Working through a nanobody interface with a Bradyrhizobium DUF6894 protein

The starting design is a 115-residue nanobody (VHH) that sits across the strands, loops and helical surface of its target, a DUF6894 domain-containing protein from Bradyrhizobium. Nothing here is measured: all structures and effects are predicted.

Target sequence: MPRYFFHVTHKRRELDREGYELPDEHAAWKEATVTAGQILQGLHGKLTPDREWRIEVVDESRNTLYVLRINAEKRT

Starting nanobody: QLQLVESGGGLVQAGGSMRLSCAASRNVDFPIMGWHRQAPGKQRELVAKIIATMTHYADSVKGRFTISRDNTKNTVYLQMNSLKVEDTAVYYCAAVLIEGLERYWGQGTQVTVSS

In silico complex, binder last:
Amino acid sequence: MPRYFFHVTHKRRELDREGYELPDEHAAWKEATVTAGQILQGLHGKLTPDREWRIEVVDESRNTLYVLRINAEKRT
Amino acid sequence: QLQLVESGGGLVQAGGSMRLSCAASRNVDFPIMGWHRQAPGKQRELVAKIIATMTHYADSVKGRFTISRDNTKNTVYLQMNSLKVEDTAVYYCAAVLIEGLERYWGQGTQVTVSS
């Protein structure tokens, strides 16, 4: 089963060193979206406009397959 | 102050089962949670970790241990089945706080497996 790595970045990078075995890239993307939902829910309005959250999905060959970015913008 | 508190450790016979729990002292979210262990004279090693619905296990515990979490309580569990003497260690809860992605550790709970 292929292995995918999920790196999370906000103010610092949390490196996924071990990875997770998943059937394919679509399964990896699905898990990235679940992670993003968890982050948004857990922030409870603390998402600052000046810095993005980033989830990077990387395969065993170190190819970045997906980058999911969460940004907020205050319009004046 | 935010603290992680482990519970459920103790003495158990080989072949037995034990369930560890780790709860945060405040209602905050951890996108990443896991368990590490340190046996006498050895370095601390990853046992299991969870992000979203994905789980990872060290090879030495695959098929015997199960990590799970209760998203409503910021609690992570480790179900340990078919325990071996080699599983004897201090087990530490680890979690990454959503704010700033800072890593926190629990105080550890002793698990002793007797033959």
């Amino acid at each position: 089963m292929p292995r995918y790595f999920f790196h999370v970045t906000h103010k610092r990078r949390e490196l996924d060193r071990e990875g997770y075995e998943l059937p394919d890239e679509h399964a990896a993307w699905k898990e990235a979206t679940v992670t993003a939902g968890q982050i948004l829910q857990g922030l409870h309005g603390k998402l600052t406009p000046d810095r993005e959250w980033r989830i990077e999905v990387v395969d065993e060959s170190r190819n970045t397959l997906y980058v999911l970015r969460i940004n907020a913008e205050k319009r004046t | 102050q935010l603290q992680l508190v482990e519970s459920g450790g103790g003495l158990v016979q080989a072949g037995g089962s034990m369930r560890l729990s780790c709860a945060a002292s405040r209602n905050v979210d951890f996108p990443i949670m896991g368990w590490h262990r340190q046996a006498p004279g050895k370095q601390r090693e990853l046992v299991a970790k969870i992000i979203a619905t994905m789980t990872h296990y060290a090879d030495s515990v695959k098929g015997r241990f199960t990590i799970s979490r209760d998203n409503t309580k910021n609690t992570v569990y480790l179900q340990m089945n078919s325990l071996k003497v080699e599983d004897t260690a201090v087990y530490y809860c680890a979690a990454v706080l959503i704010e700033g992605l800072e890593r926190y550790w629990g105080q550890g709970t002793q698990v002793t497996v007797s033959s």

Numbering runs sequentially along each chain and follows no antibody scheme. The binder's CDR2 lies against target Phe6, the loop from Asp16 to Leu22, and helix residues Glu31, Val34 and Thr35. CDR3 reaches from target Val8 and Glu14 over to Ile39, Leu43, Lys46 and Trp53, while CDR1 touches target Glu14 and Gly42. This design is the first running best.

1. Binder Ile98, in CDR3, rests against target Ile39, Gly42, Leu43 and Trp53. Would you estimate that I98D improves, impairs or maintains binding? It is predicted to impair it severely. No reliable bound arrangement emerges, so there are no new contacts to read. A short, charged side chain is probably costly to bury in this nonpolar patch.

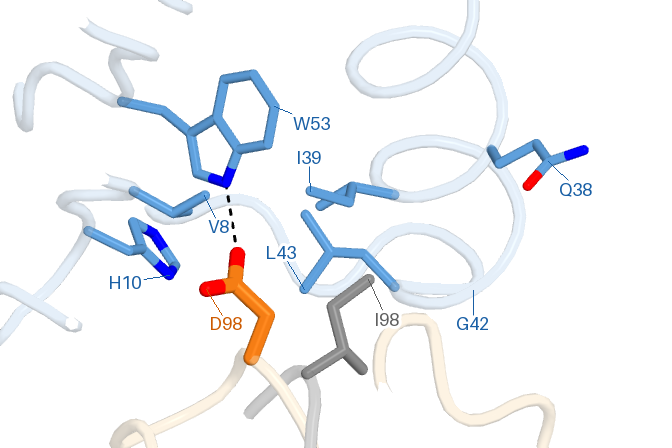
I98D near target Ile39, Gly42, Leu43 and Trp53, with the old side chain gray, the new one orange and target residues blue. Here and below, any dashes link polar atoms that lie close in one sampled model; only those that persist from model to model count as bonds in the text.

2. I98L replaces the same isoleucine, on the same patch, with its isomer. Is the effect on affinity enhancing, neutral or detrimental? Neutral, by prediction. Leucine keeps the contacts with target Ile39, Gly42, Leu43 and Trp53, suggesting that size and nonpolar character matter more here than branching.

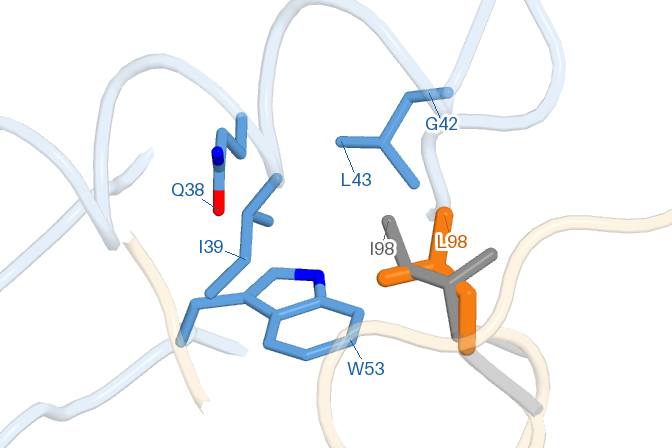
I98L beside target Ile39, Gly42, Leu43 and Trp53.

3. Binder Ile51, in CDR2, touches target Tyr20 and Thr35. Would you expect I51M to help the binder engage? Yes, it is predicted to help greatly, and this variant becomes the running best. Methionine keeps those partners and also reaches target Phe6, although binder Ala52 loses touch with Thr35. The longer, flexible chain probably fills space beside the aromatic rings that isoleucine cannot reach.

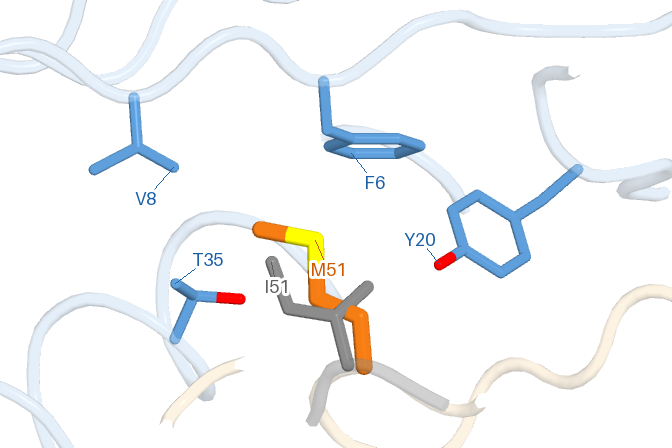
I51M with target Phe6, Val8, Tyr20 and Thr35.

4. Binder Gly100, in CDR3, only grazes target Lys11 and Arg12. What is your verdict on G100T? The computed effect is neutral. Threonine merely brushes Arg12, so the added side chain seems to find little to hold.

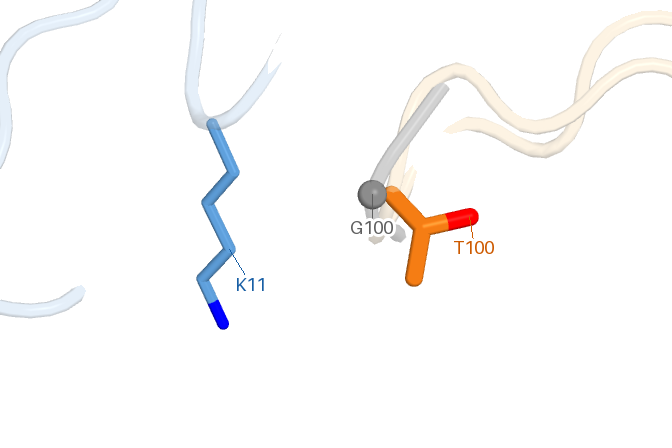
G100T near target Lys11.

5. I98E puts glutamate where binder Ile98 meets target Ile39, Gly42, Leu43 and Trp53. Is it worth synthesizing if you want tighter binding? No, it is predicted to bind worse. Glutamate retains only Gly42 and Leu43, while binder Pro31 now meets target Ile39. Negative charge again seems poorly suited here, though the longer chain may make it less disruptive than aspartate.

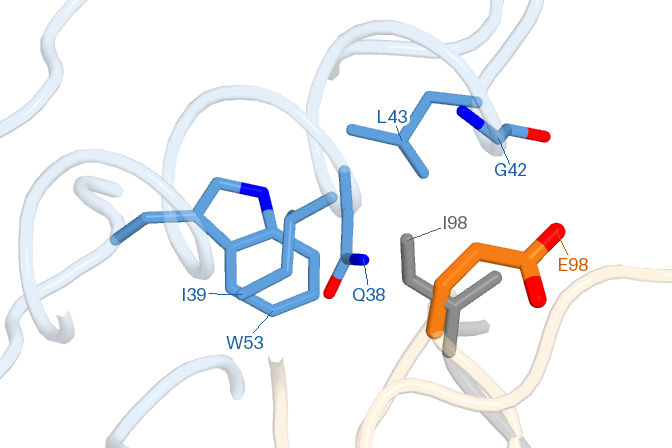
I98E among target Ile39, Gly42, Leu43 and Trp53.

6. Binder Met54, in CDR2, nestles among target Phe6, Tyr20, Leu22 and Glu31. Does M54F weaken or strengthen the association? It sharply weakens the modelled association. Phenylalanine loses Phe6 and Tyr20, lying instead against target Leu22, Pro23 and Glu31, with a backbone hydrogen bond to Glu31. Binder Met51 and Ala52 also gain contact with Glu31, and binder Lys62 forms a salt bridge with target Glu21, but these do not compensate. The rigid ring probably cannot follow methionine's path toward the target's aromatic residues.

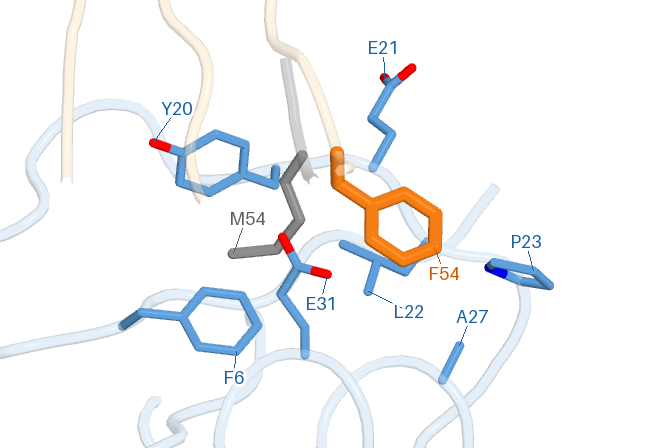
M54F with target Phe6, Tyr20, Leu22, Pro23 and Glu31.

7. Binder Leu101, in CDR3, lies against target Val8, Thr9, His10, Arg12 and Trp53. Does L101I improve, impair or maintain binding? It is expected to maintain it. Isoleucine trades Thr9 for target Glu14, binder Gly100 gains backbone hydrogen bonds with target Lys11 and Arg12, and binder Glu102 meets Arg12. The additions bring no clear gain, and keeping nonpolar cover on Val8 and Trp53 may be what counts.

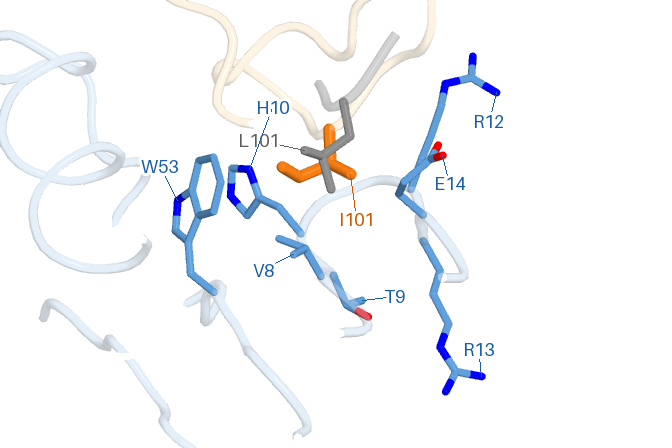
L101I beside target Val8, His10, Arg12, Glu14 and Trp53.

8. In the running best, binder Ile32 of CDR1 makes only glancing contact with target Glu14. How would you classify I32V: enhancing, neutral or detrimental? The prediction is neutral. Valine just skims target Tyr20, and neither side chain appears to contribute much.

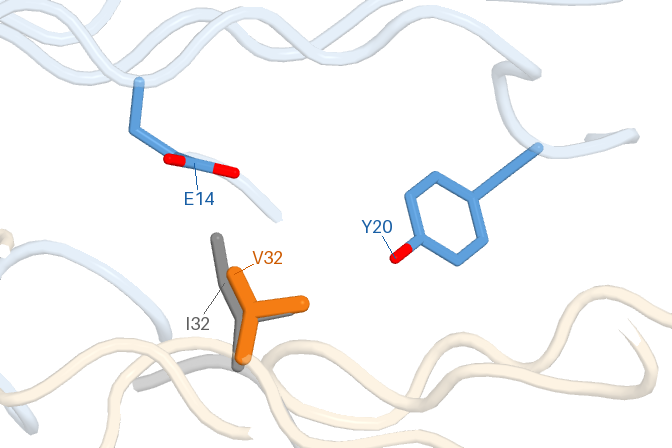
I32V with target Glu14 and Tyr20.

9. G100D adds negative charge where binder Gly100 lightly touches target Lys11 and Arg12. Would you expect it to help? No, modelled engagement seems unaffected. Aspartate makes a backbone hydrogen bond with Arg12 but no salt bridge. As with threonine, the side chain probably adds little, even with opposite charges nearby.

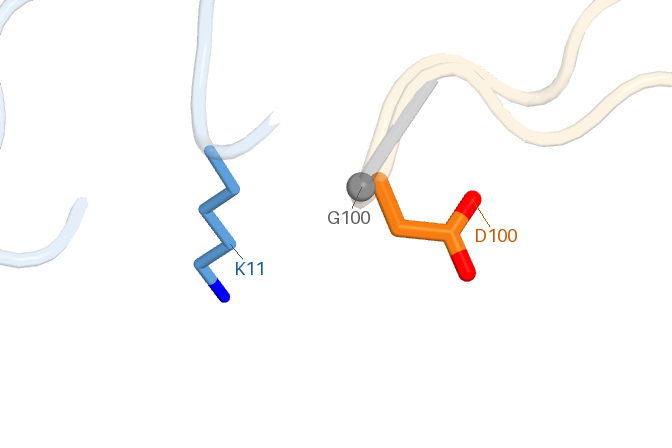
G100D near target Lys11.

10. Binder Lys49, in CDR2, forms salt bridges with target Asp16 and Glu18 and lies along Glu18 and Tyr20. Your verdict on K49N? Strongly detrimental, by prediction. Asparagine loses the salt bridges and hardly reaches Tyr20. It seems to lack both the charge and the length that this acidic loop favors.

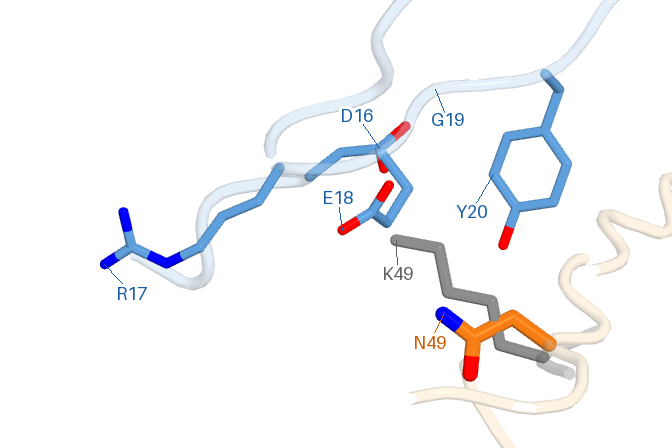
K49N facing target Asp16, Glu18 and Tyr20.

11. K49F puts an aromatic ring where that lysine meets target Asp16, Glu18 and Tyr20. Is this variant worth making for tighter binding? No, it is predicted to bind far worse, and its placement on the target is uncertain. Phenylalanine cannot form salt bridges and may crowd the acidic groups without balancing their charge.

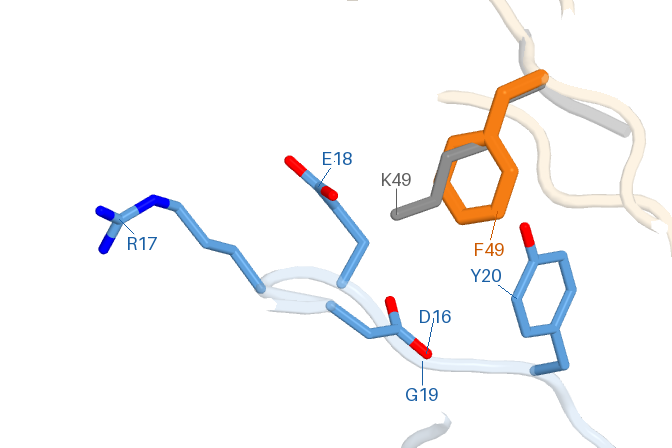
K49F laid onto the earlier design's pose, with target Asp16, Glu18 and Tyr20.

12. K49Y offers the same partners of binder Lys49 a ring bearing a hydroxyl. Does it weaken or strengthen the association? It is predicted to weaken it greatly, again with no dependable binding geometry. A hydrogen bond donor apparently cannot stand in for the positive charge, which asparagine, phenylalanine and tyrosine all lack.

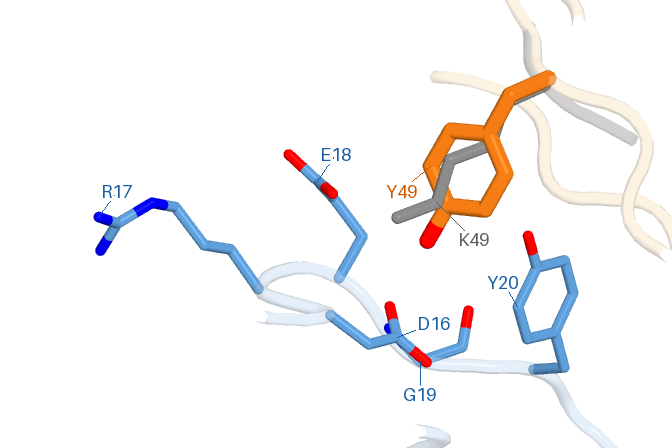
K49Y laid onto the earlier design's pose, with target Asp16, Glu18 and Tyr20.

13. Binder Arg103, in CDR3, forms a salt bridge with target Glu14. Do you estimate that R103H improves, impairs or maintains binding? Predicted binding holds steady. Histidine rests against Glu14 and hydrogen bonds to it, while binder Lys62 pairs with target Glu21. These contacts may offset the lost salt bridge.

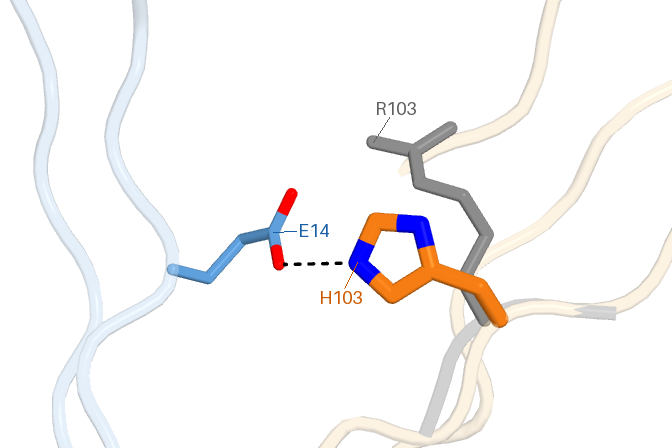
R103H beside target Glu14.

14. L101G removes the binder side chain that covers target Val8, Thr9, His10, Arg12 and Trp53. Is that enhancing, neutral or detrimental? It is detrimental to computed affinity. Glycine makes only faint contact with target His10, Arg12 and Glu14. Since isoleucine is tolerated, lost nonpolar bulk is the likely cause, perhaps along with a floppier loop.

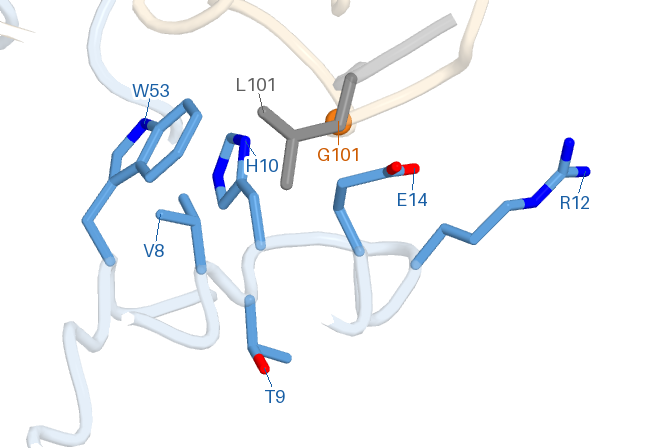
L101G with target Val8, His10, Arg12, Glu14 and Trp53.

15. Binder Pro31, in CDR1, has no consistent contact with the target. Would you expect P31L to help engagement? Yes, it is predicted to help, and it joins I51M in the running best. Leucine reaches target Val8 and Ile39, and binder Lys62 gains a salt bridge with target Glu21. Binder Ile98 loses target Trp53 and binder Leu101 loses target His10, but the new nonpolar contact probably outweighs these losses.

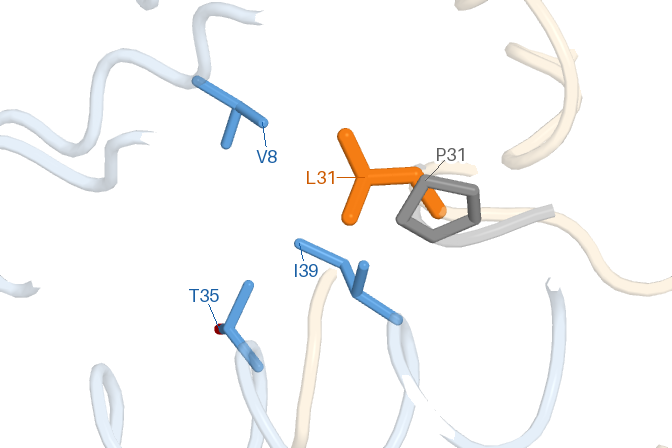
P31L with target Val8, Thr35 and Ile39.

16. Binder His56, in CDR2, leans on target Glu18 and Tyr20 and hydrogen bonds to the backbone of Gly19. What is the verdict on H56M? Neutral in the prediction. Methionine keeps Glu18 and Tyr20 but gives up the hydrogen bond, which therefore seems dispensable when that packing remains.

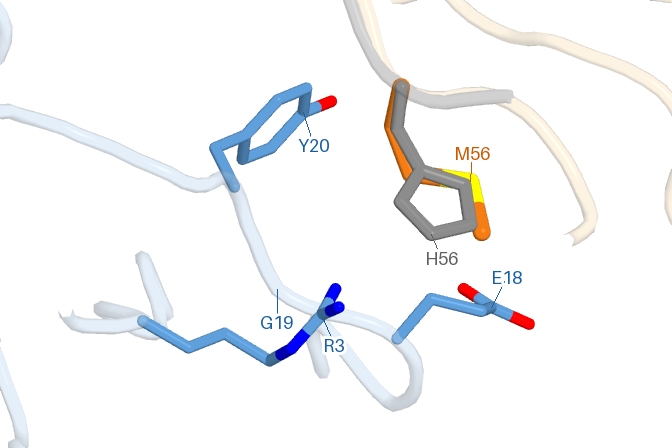
H56M beside target Glu18, Gly19 and Tyr20.

17. H56N puts a small amide where that histidine meets target Glu18, Gly19 and Tyr20. Is it worth synthesizing for tighter binding? Probably not, as predicted binding looks about the same. Asparagine keeps the Gly19 hydrogen bond and the Tyr20 contact but loses Glu18. Either subset of histidine's contacts seems to suffice.

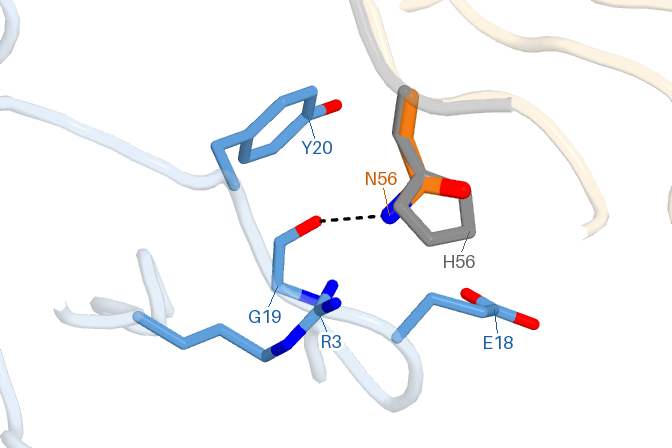
H56N beside target Glu18, Gly19 and Tyr20.

The best design overall carries I51M and P31L. Its interface is modelled with confidence, and it is predicted to be a far better binder than the start.

Final sequence: QLQLVESGGGLVQAGGSMRLSCAASRNVDFLIMGWHRQAPGKQRELVAKIMATMTHYADSVKGRFTISRDNTKNTVYLQMNSLKVEDTAVYYCAAVLIEGLERYWGQGTQVTVSS

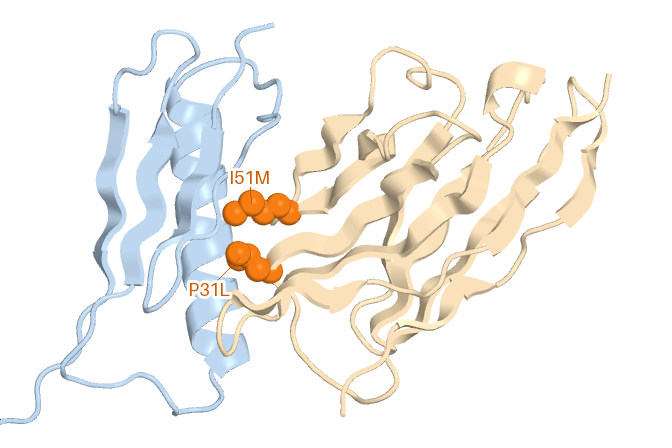
The whole final complex, with the target pale blue, the binder pale orange and the side chains changed by P31L and I51M as orange spheres.

Against this target, the predictions favor nonpolar side chains with the reach to cover two patches. Around target Phe6 and Tyr20, they prefer flexible methionine at binder positions 51 and 54. Across target Val8, Ile39, Leu43 and Trp53, they favor leucine at binder position 31 and either leucine or isoleucine at 98 and 101. They also strongly favor keeping binder Lys49 opposite target Asp16 and Glu18.

Binder positions 32, 56, 100 and 103 accept the changes tried with no clear predicted gain. The changes to avoid are an acidic residue at 98, phenylalanine at 54, glycine at 101, and an uncharged amide or aromatic ring in place of Lys49.